Target, bacterial large ribosomal subunit protein uL23: MENKEIMLKPVISEKSYTLANASNKYVFSVDTGVNKIEIKKAVESKYKVKVLDVNTVVRPGKRTRDWKTNKSSRKSDTRKAIVTLKKGDKIDEFLNI

Starting antibody Fv: VH: QVQLQESGPGLVKPSETLSLTCTVSGFSISDSGWHWVRQAPGKGLEWLGVIARKGRTSYNTPFTSRLTISVDTSKNQFSLKLSSVTAADTAVYYCARQGKYGSLHWGQGTLVTVSS VL: EIVLTQSPDFQSVTPKEKVTITCRASQSVLINLHWYQQKPDQSPKLLIKHASTLQSGIPSRFSGSGSGTDFTLTINSLEAEDAATYYCQQGILLPVTFGQGTKLEIK

Backbone model:
Amino acid sequence: MENKEIMLKPVISEKSYTLANASNKYVFSVDTGVNKIEIKKAVESKYKVKVLDVNTVVRPGKRTRDWKTNKSSRKSDTRKAIVTLKKGDKIDEFLNI
Amino acid sequence: QVQLQESGPGLVKPSETLSLTCTVSGFSISDSGWHWVRQAPGKGLEWLGVIARKGRTSYNTPFTSRLTISVDTSKNQFSLKLSSVTAADTAVYYCARQGKYGSLHWGQGTLVTVSS
Amino acid sequence: EIVLTQSPDFQSVTPKEKVTITCRASQSVLINLHWYQQKPDQSPKLLIKHASTLQSGIPSRFSGSGSGTDFTLTINSLEAEDAATYYCQQGILLPVTFGQGTKLEIK
């Protein structure tokens, strides 16, 4: 049975950086098929931190149209995870937070 | 004043392990992240990796199988080992302290030549 | 990975002229963009930290500006000792990345 590897892509914006600095909350982009328990375990394992909470938001996939064929398509939905860490824990991959 | 000094052999044979030490003075090694960066002759800057305050390492993708960064808190030193070197690993190697907003404060650099 | 693209790669400049070097990031780095000067056979020296703050000991002819994706290093009146290679570096996310460098020479 293959271990499910969860891709944790950091989201960088003024809002996400402020969350990290002010609230010790880190924003990741993840696949929609990943639940909160899996996200918590992945973050704790990868960064050696204690996760207190995970909140998720589904980000609807963008609809696009092929200009040559006039066919429309829709990109896959994505999910943002907002991960709250125990006080004193930090994710060092986000430099200088 | 914080000072960083790289040390180690200046000549390494192909297929062997390049080993460098960065000695830190004026700053506790436990209080920051520590980086290795290199520069091949006439080329740009290439980030190799970092060891964070809690000892977690992150390596640049091309080096994940060959690079080890470690710290010795009793000597206030951190080190680099790069295995299976080739002529392409010939470079000036810099250690650096992580500063505010992810800035870097550089050591003096040491040239390592990989040649048979 | 955040790619930093500097412009120009090379510039030959007359003393006392104004020099502008740009760095464009492939995604926002907020203000976590730093500038370094490297003279031949020397280590890089921090000039400008977090986009616009002049590092202690650096002459006031150097300045930096920008945020997000577009950043500029300016040398208002070039001196002969400013002949060097200049690098931008983002400090927001691992892996740390550098621009390809801008070499300034004196005419």

The site combines the target's C-terminal loop (Asp89 to Ile97), the stretch from Ile12 to Tyr17, and the region around Tyr47. Initially, CDR-H2 faces Tyr47, Asp89 and Asp92, CDR-L1 lies against Tyr17, and CDR-L3 pairs its backbone with Glu93 and Leu95.

Binder residues carry the prefix H: (heavy) or L: (light), target residues have none, and numbering is sequential along each chain. All structures and binding outcomes are computed, not measured. Each variant is compared with the parent sequence, the best design up to that point.

## Variant 1

H:Tyr101Arg replaces a CDR-H3 tyrosine that only grazes Tyr17 and Asn96. Its predicted affinity, set against the parent sequence, comes out ahead, and the change is kept. The arginine forms a salt bridge with Glu14 and rests on Tyr17, which probably outweighs the lost hydrogen bond from L:Asn32 to Tyr17.

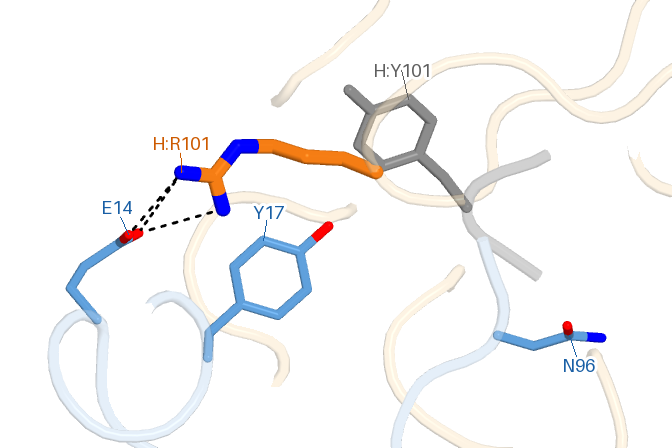
H:Tyr101Arg, with the old side chain gray, the new one orange, and target residues Glu14, Tyr17 and Asn96 blue. Dashes in these pictures mark polar contacts in a single prediction; the text counts only contacts that most of the models share.

## Variant 2

H:Val50Tyr/H:Arg101Gly alters a CDR-H2 valine with no lasting contact and the arginine that engages Glu14 and Tyr17. On this prediction, the pair would make binding much weaker. No reliable placement on the target emerges. Losing the arginine's contacts is a plausible cause, but the bulkier tyrosine could also contribute.

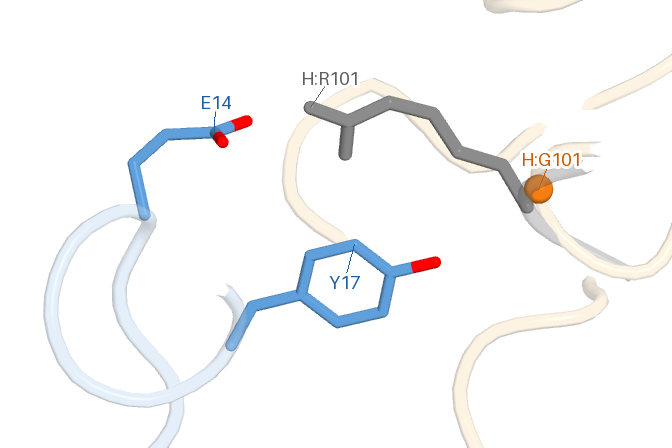
H:Arg101Gly laid onto the earlier pose, with Glu14 and Tyr17.

## Variant 3

H:Ala52Val/L:Ser28Val changes a CDR-H2 alanine now without steady contact and a CDR-L1 serine that brushes Ile12. Relative to the parent sequence, the variant is predicted to bind better, and both changes carry forward. H:Val52 lightly touches Asp92, L:Val28 still only brushes Ile12, and H:Arg56 loses its hydrogen bond to the Tyr47 backbone. These contacts do not explain the gain.

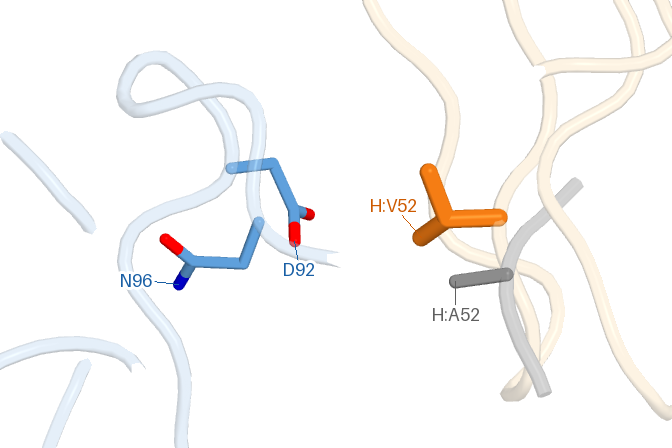
H:Ala52Val with Asp92 and Asn96.

## Variant 4

L:Asn32Gln lengthens a CDR-L1 amide at the edge of Tyr17. When it is modeled, the complex is destabilized. Glutamine gains no firmer contact, while L:Leu30 and L:Ile92 stop packing against Tyr17, suggesting that the extra methylene disturbs the fit around this ring.

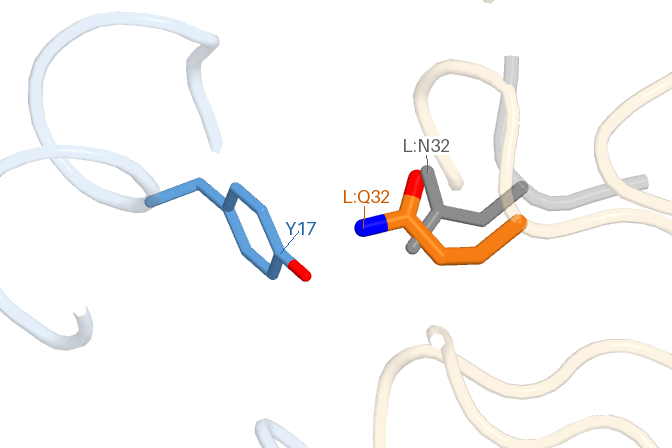
L:Asn32Gln with Tyr17.

## Variant 5

H:Asp31Pro replaces a CDR-H1 aspartate that makes no consistent contact. The change is expected to leave the binder holding the target about as tightly, and it is not kept. Proline also stays clear of the target, which fits the neutral result.

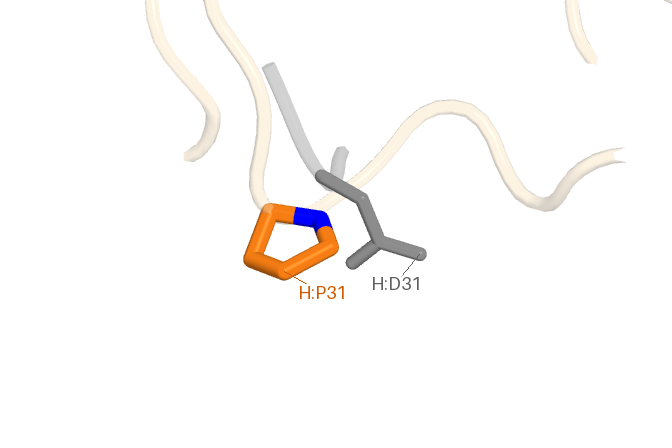
H:Asp31Pro, with no target residue near enough to draw.

## Variant 6

H:Asp31Pro/H:Ser58Leu/H:Gln98Tyr combines that proline with changes to a CDR-H2 serine grazing Asp92 and a CDR-H3 glutamine grazing Leu95 and Asn96. Its computed affinity comes out ahead, and it becomes the parent sequence.

H:Tyr98 packs against Asn96, whereas H:Pro31 and H:Leu58 make no steady contact. The pose shifts, and H:Arg53 gains packing, a salt bridge and a backbone hydrogen bond with Asp92, while CDR-L3 gives up some packing on Ile12, Tyr17 and Leu95. Better engagement of the acidic loop may explain the gain, although this variant cannot assign it to one change.

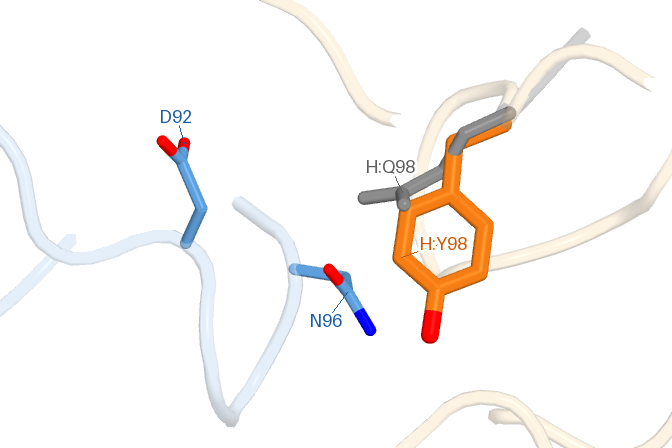
H:Gln98Tyr with Asp92 and Asn96, the old binder laid onto the new pose.

## Variant 7

L:Leu30His/L:Gly91Gln/L:Leu93Tyr changes CDR-L1 and CDR-L3. L:Leu30 covers Ile12, Ser13, Glu14 and Tyr17, the L:Gly91 backbone hydrogen-bonds to Asn96, and L:Leu93 skims Glu93 and Phe94. On this prediction, binding would be far weaker. The binder adopts a different pose, with L:His30 grazing Ala22, L:Tyr93 against Thr18 and Ala22, and L:Gln91 hydrogen-bonded to Tyr17 and Ile97. Together, the larger, more polar residues probably cannot fit the previous arrangement.

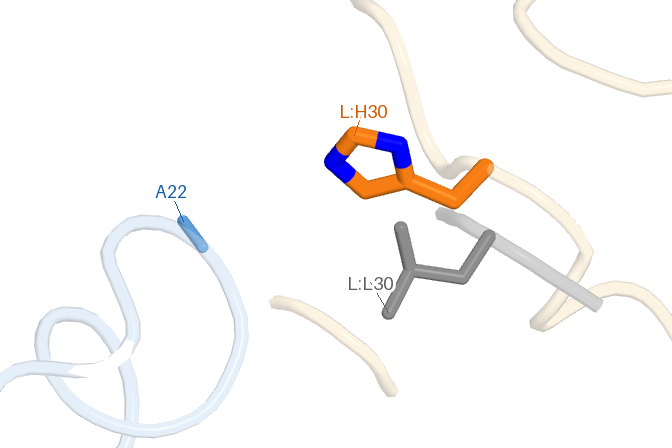
L:Leu30His with Ala22, the old binder laid onto the new pose.

## Variant 8

H:Val52Arg/H:Tyr98Ser replaces residues now packed against Asp92 and Asn96, respectively. Relative to the parent sequence, the variant is predicted to bind worse. In a shifted pose, H:Arg52 hydrogen-bonds to the Asp92 and Phe94 backbones, but H:Ser98 merely brushes Leu95, and H:Arg53 loses its packing and backbone bond with Asp92. The new bonds apparently do not compensate.

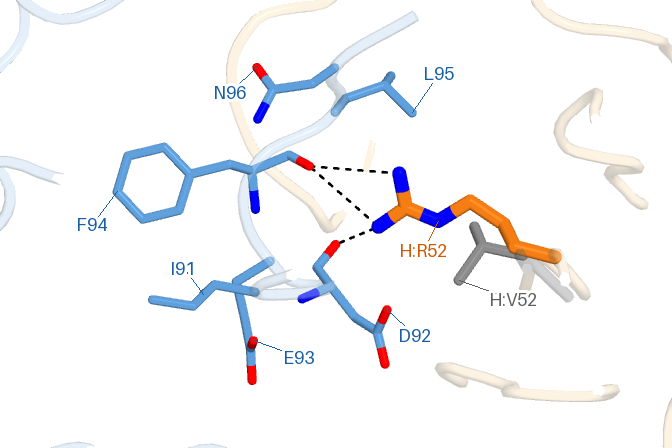
H:Val52Arg with Ile91 to Asn96, the old binder laid onto the new pose.

## Variant 9

H:Lys54Asp reverses the charge of a CDR-H2 lysine that pairs with Asp89 and both packs and hydrogen-bonds with Lys48. The change is expected to leave the binder attached far less tightly. Aspartate retains none of these contacts, and its neighbors loosen from Asp92 and Lys48. Repulsion from Asp89 is a likely cause.

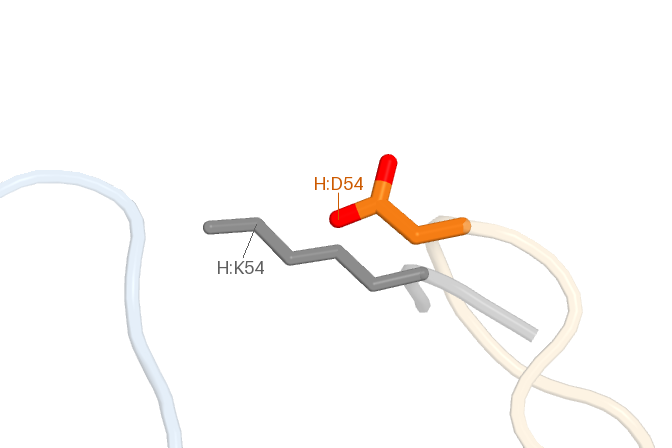
H:Lys54Asp, the old binder laid onto the new pose, with no target residue near enough to draw.

## Variant 10

H:Lys100Met/L:Asn32Ser/L:Ile92Val alters a CDR-H3 lysine grazing Asn96 and Ile97, an asparagine now hydrogen-bonded to the Leu95 backbone, and a CDR-L3 isoleucine against Ile12 and Leu95. Its predicted affinity comes out behind that of the parent sequence. H:Met100 packs on Ile97, but L:Ser32 loses contact, and L:Val92 keeps its backbone bond to Leu95 without packing there. Shortening the light-chain residues may cost more than methionine adds.

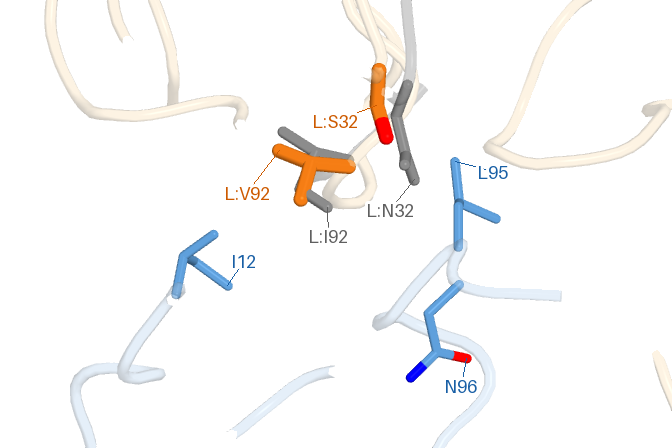
L:Asn32Ser/L:Ile92Val with Ile12, Leu95 and Asn96.

## Variant 11

L:Ile92Leu moves the branch point of the side chain lying against Ile12 and Leu95. On this prediction, it would make binding weaker. Leucine preserves the Ile12 contact and the backbone bond but trades packing on Leu95 for Tyr17, and H:Lys54 loses its hydrogen bonds with Lys48. Valine also gives up Leu95 packing, so isoleucine's shape may suit this spot.

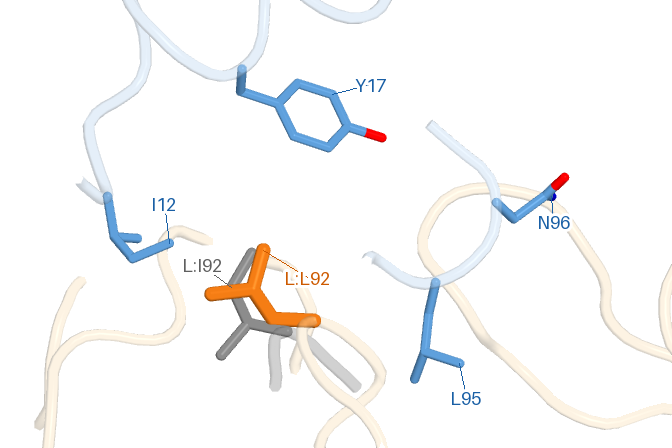
L:Ile92Leu with Ile12, Tyr17, Leu95 and Asn96.

## Variant 12

H:Arg56Lys replaces a CDR-H2 arginine that forms salt bridges with Asp92 and Glu93, lies against Tyr47 and Lys48, and hydrogen-bonds to the Tyr47 backbone. Relative to the parent sequence, it is predicted to bind worse. Lysine keeps only the Asp92 salt bridge. Charge alone seems insufficient, as the broad guanidinium group can reach several partners at once.

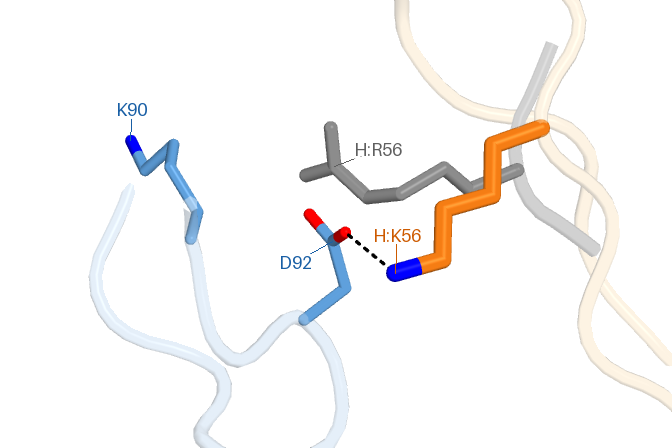
H:Arg56Lys with Lys90 and Asp92, the old binder laid onto the new pose.

## Variant 13

H:Tyr98Gln/H:Arg101Tyr restores the starting CDR-H3. In the parent sequence, H:Tyr98 packs on Asn96, while H:Arg101 rests on Tyr17 and pairs backbones with Asn96. When the pair is modeled, the complex is destabilized. Both restored residues make only glancing contact, suggesting that the hold on Asn96 matters, although their separate shares are unresolved.

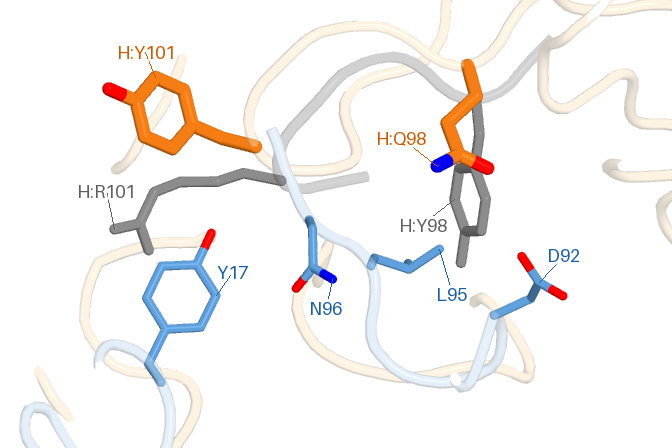
H:Tyr98Gln/H:Arg101Tyr with Tyr17, Asp92, Leu95 and Asn96.

## Variant 14

H:Lys54Arg/L:Asn32Gln enlarges the lysine engaging Lys48 and Asp89 and the asparagine bonded to the Leu95 backbone. The changes are expected to leave the binder holding the target less tightly. H:Arg54 keeps the Asp89 salt bridge but releases Lys48, and L:Gln32 bonds to Tyr17 instead. CDR-H3 also loses contacts with Asn96. Side-chain length probably matters at one or both positions.

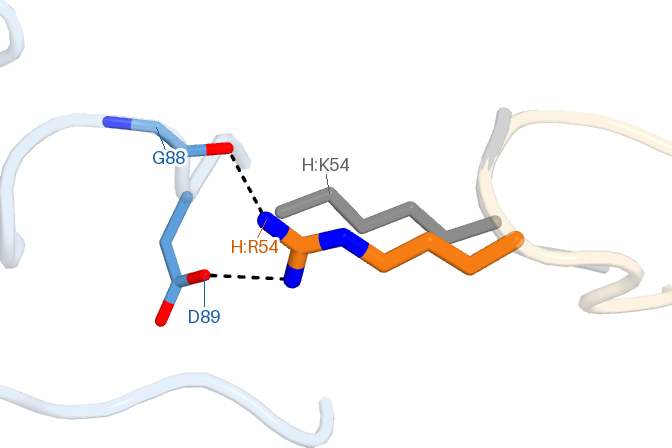
H:Lys54Arg with Gly88 and Asp89, the old binder laid onto the new pose.

## Variant 15

H:Gly102Phe adds a ring where a CDR-H3 glycine just reaches Asn96. Its predicted affinity comes out about even with the parent sequence, which is retained. Phenylalanine packs against Leu95 and Asn96, and L:Ile92 engages Tyr17, but CDR-H2 loses backbone hydrogen bonds to Asp92 and Lys48. Gains and losses seem to cancel.

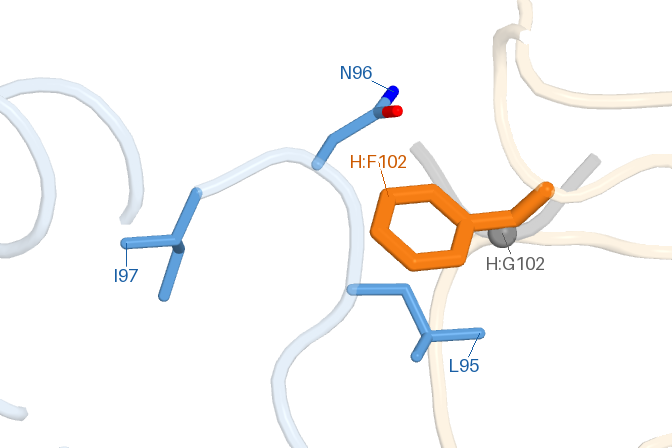
H:Gly102Phe with Leu95, Asn96 and Ile97.

## Variant 16

H:Tyr98His substitutes a smaller ring for the one lying against Asn96. On this prediction, it would weaken binding. The pose shifts, histidine settles on Leu95 and Ile97, and H:Arg53 loosens from Asp92 as CDR-L3 regains packing. This largely reverses the contact changes of variant 6, suggesting that tyrosine supports the parent pose.

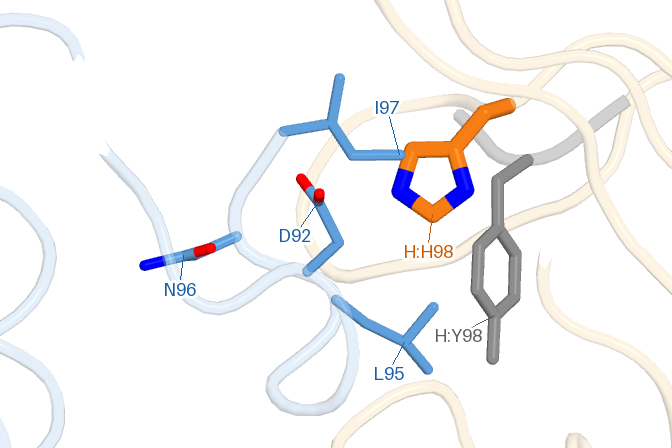
H:Tyr98His with Asp92, Leu95, Asn96 and Ile97.

## Variant 17

H:Arg56His/H:Gly102Thr replaces the arginine spanning Tyr47, Lys48, Asp92 and Glu93 and the glycine beside Asn96. Relative to the parent sequence, the variant is predicted to bind worse. H:His56 retains only packing on Lys48, and H:Thr102 hardly touches Asn96. The lost salt bridges are a plausible cause, since histidine is shorter and mostly neutral, but the threonine's effect is not isolated.

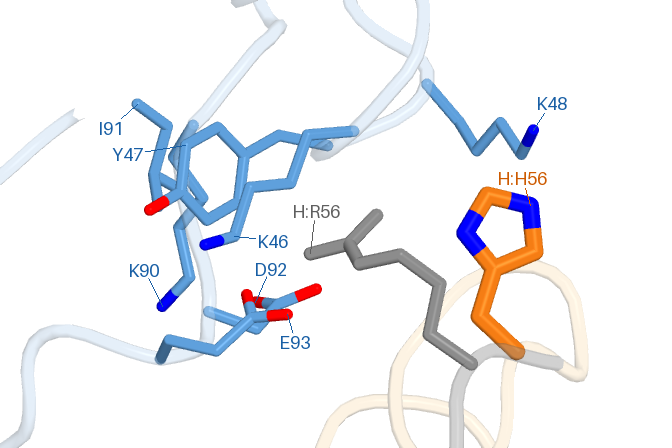
H:Arg56His with Tyr47, Lys48, Asp92 and Glu93.

## Final design

The best design is variant 6, which carries H:Asp31Pro/H:Ala52Val/H:Ser58Leu/H:Gln98Tyr/H:Tyr101Arg/L:Ser28Val. It is predicted to bind far better than the start, with moderate confidence in the modeled interface.

Final sequence: VH: QVQLQESGPGLVKPSETLSLTCTVSGFSISPSGWHWVRQAPGKGLEWLGVIVRKGRTLYNTPFTSRLTISVDTSKNQFSLKLSSVTAADTAVYYCARYGKRGSLHWGQGTLVTVSS VL: EIVLTQSPDFQSVTPKEKVTITCRASQVVLINLHWYQQKPDQSPKLLIKHASTLQSGIPSRFSGSGSGTDFTLTINSLEAEDAATYYCQQGILLPVTFGQGTKLEIK

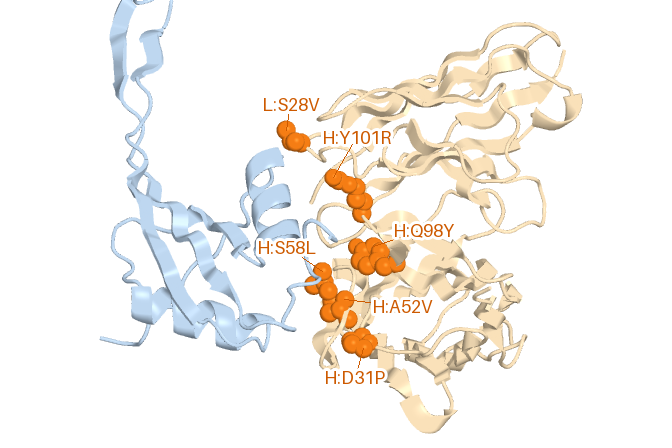
The final complex, with the target pale blue, the binder pale orange, and side chains that differ from the start as orange spheres.

## What the target wants

The predictions favor a basic CDR-H2 facing the acidic part of the C-terminal loop. H:Arg53 pairs with Asp92, H:Lys54 with Asp89, and H:Arg56 with Asp92 and Glu93, and the latter two also reach Lys48. In CDR-H3, they favor tyrosine at H:98 against Asn96 and arginine at H:101 against Tyr17. That arginine's early salt bridge with Glu14 is absent from the final model.

On the light chain, the preferred residues are aliphatic L:Leu30 and L:Ile92 around Ile12, and the short amide of L:Asn32 at the Leu95 backbone. L:Gly91, L:Ile92 and L:Leu94 hold Asn96, Leu95 and Glu93, respectively, through backbone hydrogen bonds.

The largest predicted losses follow an acidic residue at H:54, the H:Val50Tyr/H:Arg101Gly pair, and the combined replacement of L:Leu30, L:Gly91 and L:Leu93. Even conservative changes at H:56, L:32 and L:92 are disfavored, so shape appears to matter alongside charge and polarity. Proline at H:31 and phenylalanine at H:102 are tolerated, but neither improves predicted binding on its own.